Biochemist: The target is the transcription regulator HTH, LysR, from Pseudomonadota.

Target sequence: MNEIQIRNLDLNLLLVFRVLMDEGSVNRAAEQLGRTPSAVSHALGRLRDQLGDPLLVRVGGIMQPSPRALALYQEIQPILARIERAVQPPAEFNPSKSTRIFKIAGPGLDIVATEVVRRMHREAPESGLAWQPLSKETMGQIVSGEIDIAFGNANFPLPAGLKAKALPPLKRYVFARHGHPASNDWTTESWMSWPHVVVRAPGATHGTVEERFDSLGLKRRIGLHAASWSGIGAVLNNTDMLGNFVALCLLGGAQGEDIQVFEPPEPLPDVSFRVMWKSELDGDPATRWLRNIVLATFDALIDEADRRLAASDIIKPR

Starting binder: MTKLEKLREKAYKLVEEYKQKKKELREKYGDTAEFDYEARKALNEMYDKIWDLMDEFGEFDDI

The predicted pose of the binder on its target:
């Protein structure tokens, strides 16, 4: 057997072969294929003839693959999957007619949800957006397709079955009310002299800012463990607390535009976000459409945050 | 080593343990529905443990 020409190989026999390997039984394969057991056996016989190998043999009442069958199975699985996808009609997604409720998981940054839905509704006015916090179930929900997109910090590994797009690193600044006493003498000492507000899940006491403070031998007092990012601008404007955040967190919130910005006296770590989705849906038109809206939203919000910082009178440490 | 670096190291070890577990499950069950079920179960168990490390660190609100 010198050369097997693809035009002489009945490709439908490979489909039968795949199901036989999957099921290990002619009867179960026949059920799966909607064929008779005799038709499946005949197809296997034809494939044996074309490849010159027994492929599957009955030993002690069970079907045993040959070494060539095992190798063939591994090689043809992705090939057949690509062929099957290529011959399907394109999956259709028409945003203008969609009533789908898309699901996004992420930190409770209301401005992100607002801008995503605003952009969505320009093209898909009848669609909806369901927003949920990140949770223990989030990764499994992406893999199952229950959640369409998630975003969050990128400090931990991303296992198989997910794809991600990293966002540019985001710098942290120190924020306080306009006219804050620290404005007159901005140093590491004054930075540590005032209570800080943090947004944290219950029980979480760490994060990269706290870790950085520990490394510098600095201790801060937490004046508020806020439940959400909503209203953080109002907290800052109505107290003498300091916040160590990315500027994006203050967009769209109450009193967020009326906040004094300080350069941190010691460098703070950047925030590294990523947007995540199910690998198998990378080419899905609806997933791609939503993903592009989410990425465009982050681009626009980062640009807006940068413009506001550039227009700010940022107080530098002495 | 920072706390983040220690927790990341633990998380990467969990990923490697999952990869090894998946390999053992494939050897035991072959490419069957039972393998698919057991591999998904092992994946979810790994994610549960990694989530606990992320929560301990405060990953979800580290903005």
């Amino acid at each position: 057997m010198n050369e097997i020409q693809i035009r002489n190989l009945d490709l439908n026999l490979l489909l039968v072969f795949r199901v036989l390997m999957d099921e290990g039984s002619v009867n179960r394969a026949a059920e799966q294929l909607g064929r008779t057991p005799s038709a499946v056996s005949h197809a296997l016989g034809r494939l044996r003839d074309q490849l010159g190998d027994p492929l599957l043999v009955r030993v002690g009442g069970i079907m045993q693959p040959s070494p060539r069958a095992l190798a063939l199975y591994q090689e043809i699985q992705p090939i057949l999957a690509r062929i099957e996808r290529a011959v399907q009609p394109p999956a259709e997604f028409n945003p203008s007619k969609s009533t789908r409720i898309f699901k996004i998981a992420g930190p409770g940054l209301d401005i992100v949800a607002t801008e995503v839905v605003r952009r969505m509704h320009r093209e898909a006015p009848e669609s909806g957006l369901a927003w949920q916090p990140l949770s223990k179930e989030t990764m499994g929900q992406i893999v199952s397709g229950e959640i369409d997109i998630a975003f969050g910090n990128a400090n931990f590994p991303l296992p198989a079955g997910l794809k991600a797009k990293a966002l540019p690193p985001l710098k942290r600044y120190v924020f306080a009310r306009h006219g804050h006493p620290a404005s007159n003498d901005w140093t590491t000492e004054s930075w540590m002299s005032w209570p800080h507000v943090v947004v944290r899940a219950p029980g979480a006491t760490h994060g990269t800012v706290e870790e950085r403070f520990d490394s510098l031998g600095l201790k801060r007092r937490i004046g508020l463990h806020a439940a959400s990012w909503s209203g953080i601008g109002a907290v800052l404007n109505n107290t003498d607390m300091l916040g160590n955040f990315v500027a994006l967190c203050l967009l769209g919130g109450a009193q967020g535009e009326d906040i004094q910005v300080f350069e941190p006296p010691e460098p703070l770590p950047d925030v590294s976000f990523r947007v995540m989705w199910k690998s198998e849906l990378d080419g899905d038109p609806a997933t791609r459409w939503l993903r592009n809206i989410v990425l465009a939203t982050f681009d626009a919000l980062i640009d807006e945050a940068d413009r506001r910082l550039a227009a700010s009178d940022i107080i530098k440490p002495r | 080593m920072t706390k983040l670096e220690k927790l990341r190291e633990k998380a990467y070890k969990l990923v490697e343990e999952y990869k090894q577990k998946k390999k053992e499950l494939r050897e035991k069950y072959g490419d069957t529905a039972e393998f698919d079920y057991e591999a998904r179960k092992a994946l979810n168990e790994m994610y549960d443990k990694i989530w606990d490390l992320m929560d301990e660190f405060g990953e979800f609100d580290d903005i």

Structural biologist: None of these binders has been made or assayed, so every structure and binding effect is a prediction.

Biochemist: The first round is D61I. Binder Asp61, in the C-terminal loop, lies against target Val199 and Arg200 and hydrogen-bonds to the Ala201 backbone. What happens?

Structural biologist: Computed binding goes down sharply, and the variant has no reliable placement on the target. Isoleucine cannot make that side-chain hydrogen bond, so a small polar residue probably suits this spot better. The starting binder remains the working design.

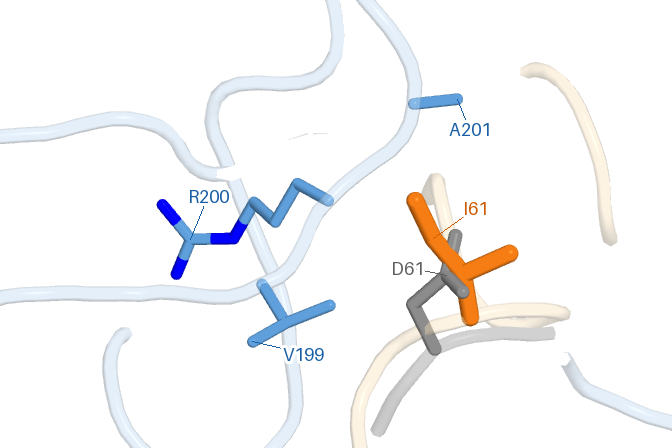
D61I beside target Val199, Arg200 and Ala201, with the old side chain gray, the new one orange and target residues blue. Here and below, any dashes link polar atoms that lie close in one sampled model; some don't hold up in repeat predictions, and the text doesn't count them.

Biochemist: What about R8M? Arg8, in the binder's first helix, touches target Asn155 and hydrogen-bonds to its backbone.

Structural biologist: It is strongly disfavored by the calculation. Methionine touches target Asn155 and Pro157 but loses the hydrogen bond, and binder Lys3, Leu4 and Val15 also give up interactions. A donor here may help anchor the helix, so arginine stays.

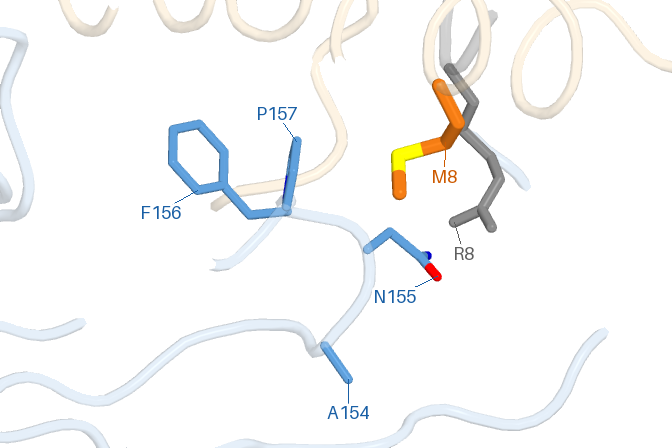
R8M with target Ala154, Asn155, Phe156 and Pro157.

Biochemist: Now K3Y, D31M and Y47F together. Binder Lys3 hydrogen-bonds to target His206, loop residue Asp31 has no lasting target contact, and Tyr47, in the second helix, rests on target Met139 and Pro159.

Structural biologist: The set is predicted to be beneficial, and all three enter the working design. Tyr3 keeps contact with target His206 without the hydrogen bond, and Met31 stays off the interface. Phe47 adds target Gly140 and Val143 to its neighbors. Dropping the hydroxyl may suit that greasy patch, but no single substitution can take the credit.

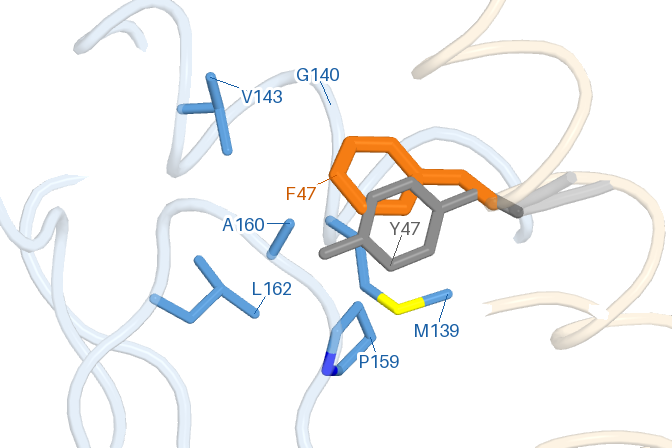
Y47F among target Met139, Gly140, Val143, Pro159, Ala160 and Leu162.

Biochemist: Next come Y3F, R8Q and E59S. Binder Tyr3 touches target His206, and Arg8 bonds to the target's Asn155 backbone. Glu59, in the binder's terminal loop, lies along target Asn153, Asn155 and Phe156, hydrogen-bonding to both the side chain and backbone of Asn155.

Structural biologist: This round is predicted to be highly damaging and is dropped. Phe3 and Gln8 preserve their predecessors' contacts, whereas Ser59 only grazes target Asn153, and binder Phe57 leaves target Phe156. Serine's short reach is the likeliest cause, though it is not isolated here.

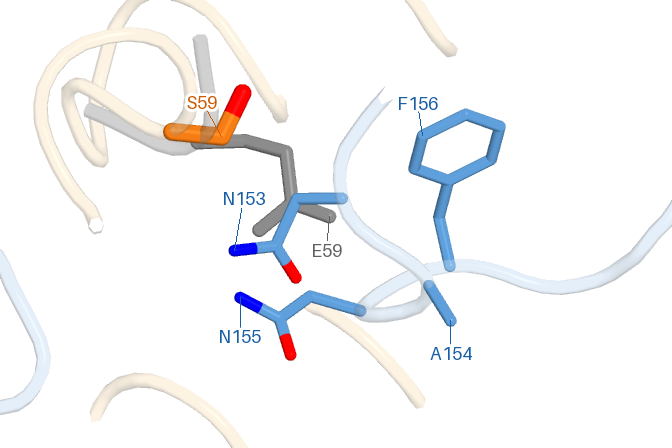
E59S beside target Asn153, Ala154, Asn155 and Phe156.

Biochemist: And I63M? The binder's terminal Ile63 sits among target Pro107, Trp229, Cys249 and Phe273, with its backbone bonded to target Arg172.

Structural biologist: That is predicted to be neutral, so isoleucine stays. Methionine keeps those hydrophobic neighbors, adds target Leu109, and trades the Arg172 bond for a backbone bond to target Val246. The pocket seems to accept a more flexible nonpolar chain without rewarding it.

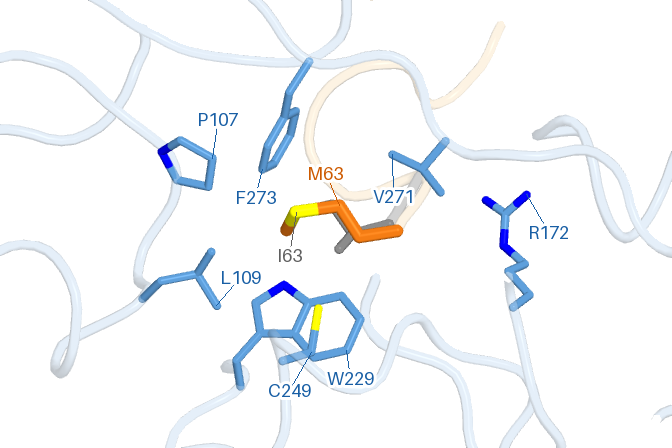
I63M among target Pro107, Leu109, Arg172, Trp229, Cys249, Val271 and Phe273.

Biochemist: What of L53Y, E56P and F60I? In the binder's second helix, Leu53 just brushes target Phe156 and Glu56 brushes target His206. Binder Phe60, in the loop, rests on target Leu134.

Structural biologist: Computed binding falls steeply, with no trustworthy bound arrangement, and the working design is unchanged. Proline could distort the end of the helix, or losing the Phe60 ring could loosen the loop, but the effects cannot be separated.

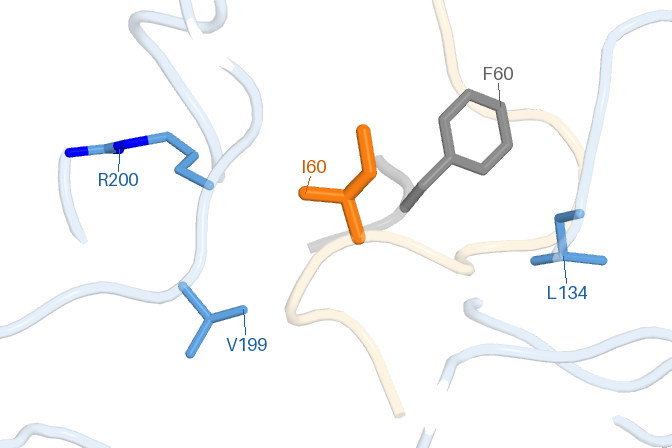
F60I, with the variant overlaid on the earlier design's pose, near target Leu134, Val199 and Arg200.

Biochemist: How does I63L fare, in that pocket by target Trp229 and Phe273?

Structural biologist: It is predicted to be tolerated, with no clear gain, and is not adopted. Leucine retains the isoleucine's contacts, including the backbone bond to target Arg172, and adds target Leu109 and Val246. As with methionine, nonpolar bulk appears to matter more than exact shape.

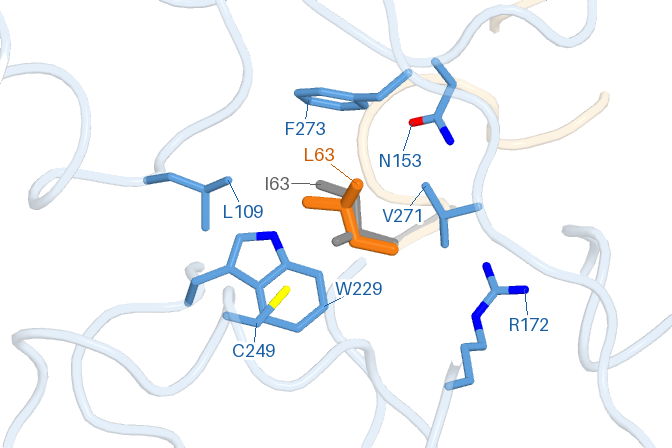
I63L among target Leu109, Asn153, Arg172, Trp229, Cys249, Val271 and Phe273.

Biochemist: Then F57Y, E59P and D61P. Binder Phe57 nestles against target Phe156, His206, Gly207 and Thr208, with a backbone bond to Gly207. Binder Glu59 bonds to target Asn155, and Asp61 to the target's Ala201 backbone.

Structural biologist: The calculation strongly disfavors them and cannot place the binder with confidence. The prolines remove hydrogen-bonding groups and restrict the loop, which plausibly spoils its fit. The tyrosine's own effect is unknown, and none is kept.

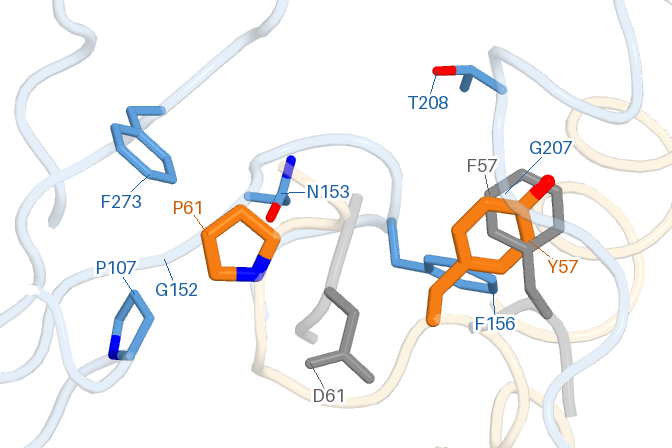
F57Y and D61P, with the variant overlaid on the earlier design's pose, near target Pro107, Gly152, Asn153, Phe156, Gly207, Thr208 and Phe273.

Biochemist: What does N44Y do? Asn44, in the binder's second helix, hardly reaches target Gly140.

Structural biologist: It is predicted to be advantageous and joins the working design. Tyrosine lies against target Gly140 and hydrogen-bonds to its backbone. Glycine leaves the surface of that target helix open, which probably lets a large ring come close.

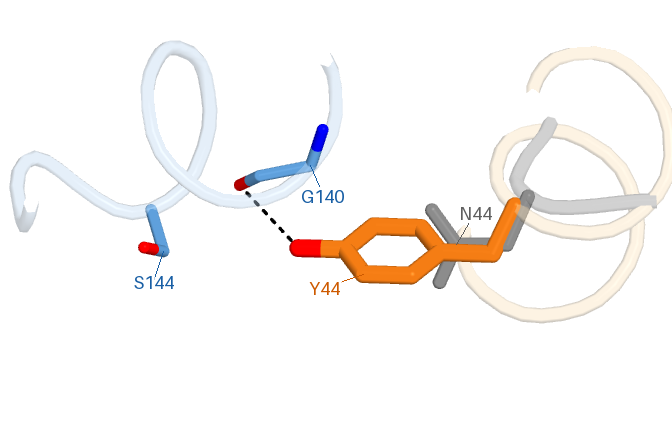
N44Y beside target Gly140 and Ser144.

Biochemist: Now F47Y, M54H and E56M. Binder Phe47 covers target Met139, Gly140, Val143 and Pro159, Met54 leans on target Phe156, and Glu56 skims target His206.

Structural biologist: These are predicted to be severely deleterious, leave no dependable pose, and are set aside. The starting binder docked with Tyr47, so that reversion alone is an unlikely explanation. A polar histidine against target Phe156 is one suspect, but that remains a guess.

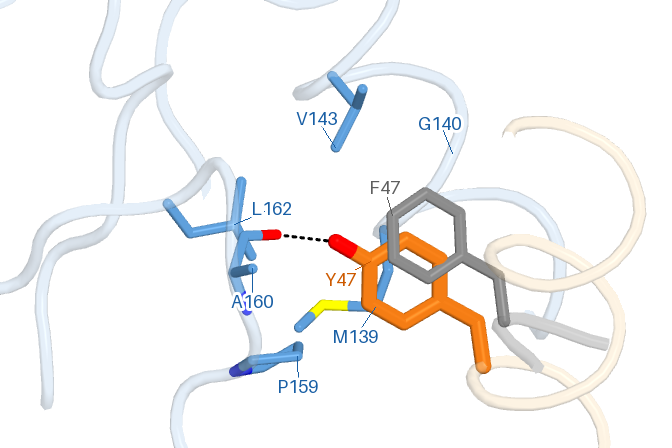
F47Y among target Met139, Gly140, Val143, Pro159, Ala160 and Leu162.

Biochemist: How about L4N, A11H and D52G? Binder Leu4 touches target Asn155 and Phe156, Ala11 meets target Pro157, and Asp52 forms a salt bridge with target Lys136.

Structural biologist: Computed binding drops a long way, no convincing complex emerges, and the working design stands. Asparagine sacrifices nonpolar surface, histidine may crowd target Pro157, and glycine removes the charge and may weaken the helix. Any of them could be responsible.

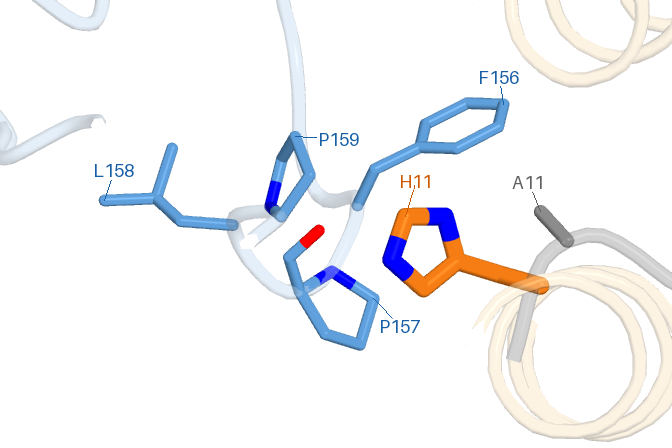
A11H beside target Phe156, Pro157, Leu158 and Pro159.

Biochemist: And E59F alone, replacing the binder glutamate that bonds to target Asn155?

Structural biologist: It is heavily disfavored by the calculation, so glutamate stays. The ring still touches target Asn153, Asn155 and Phe156, but the hydrogen bonds vanish and binder Phe57 again loses target Phe156. Together with the serine and proline rounds, this suggests the position needs polar reach that bulk cannot replace.

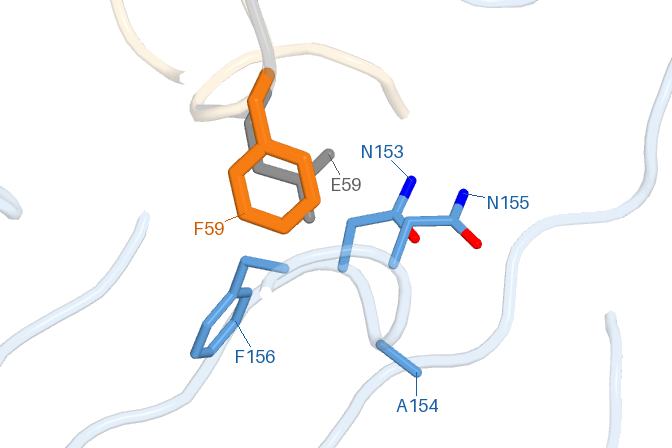
E59F beside target Asn153, Ala154, Asn155 and Phe156.

Biochemist: What about L43F? Leu43, in the binder's second helix, touches target Ala160.

Structural biologist: It is predicted to be very damaging and is not retained. Phenylalanine contacts target Val143 and Pro159 instead, and binder Asp48 gains a salt bridge to target Lys136. However, binder Tyr18 loses target Ala160, Tyr44 loses its hydrogen bond, and Phe47 leaves target Gly140. The larger ring probably displaces its neighbors.

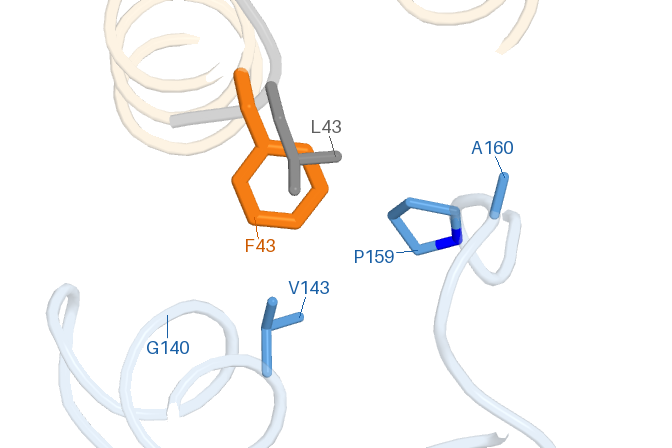
L43F among target Gly140, Val143, Pro159 and Ala160.

Biochemist: And M46Q? Met46, on the same binder helix, rests on target Pro159.

Structural biologist: Computed binding goes up, and it enters the working design. Glutamine keeps target Pro159, reaches Ala160 and hydrogen-bonds to its backbone, while binder Glu59 regains a backbone bond to target Asn153. An amide of about methionine's length likely preserves the packing while satisfying an exposed backbone group.

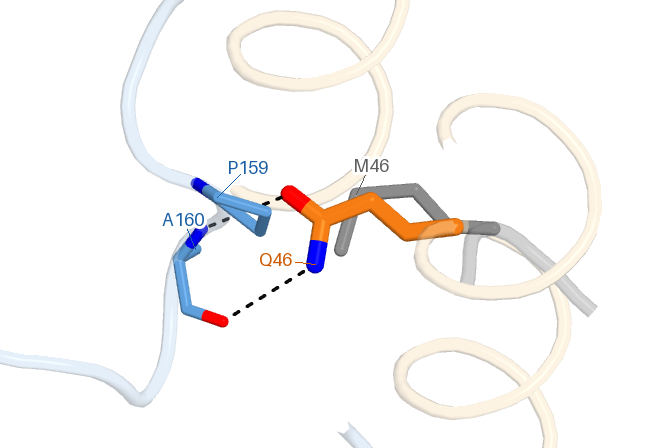
M46Q beside target Pro159 and Ala160.

Biochemist: Which design is best overall?

Structural biologist: That one, carrying K3Y, D31M, N44Y, M46Q and Y47F. It is predicted to bind far better than the start, with a confidently modelled interface.

Final binder: MTYLEKLREKAYKLVEEYKQKKKELREKYGMTAEFDYEARKALYEQFDKIWDLMDEFGEFDDI

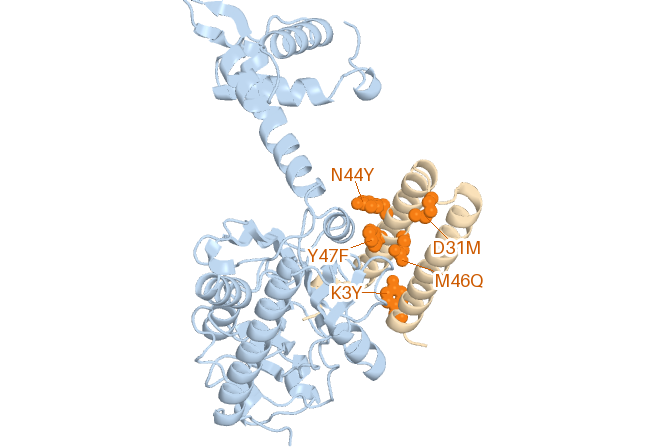
The whole final complex, with the target pale blue, the binder pale orange and side chains that differ from the start shown as orange spheres.

Biochemist: So what does this target want from a binder?

Structural biologist: The predictions favor nonpolar packing combined with hydrogen bonds to the target's backbone. Binder Leu4, Leu7, Met54 and Phe57 gather around target Phe156, and Phe47 covers the patch by target Met139 and Val143. Around these, the calculation favors Arg8 bonding to target Asn155, Tyr44 to target Gly140 and Gln46 to target Ala160.

In the binder's terminal loop, the models favor keeping Glu59 and Asp61. Asp62, never varied, forms a salt bridge with target Arg172, and position 63 fills a hydrophobic pocket about equally well as isoleucine, leucine or methionine.

The predictions argue against nonpolar replacements at binder positions 8, 59 and 61, and against a bulky ring at 43. Prolines in or just before the terminal loop also look risky, although they appear only alongside other substitutions.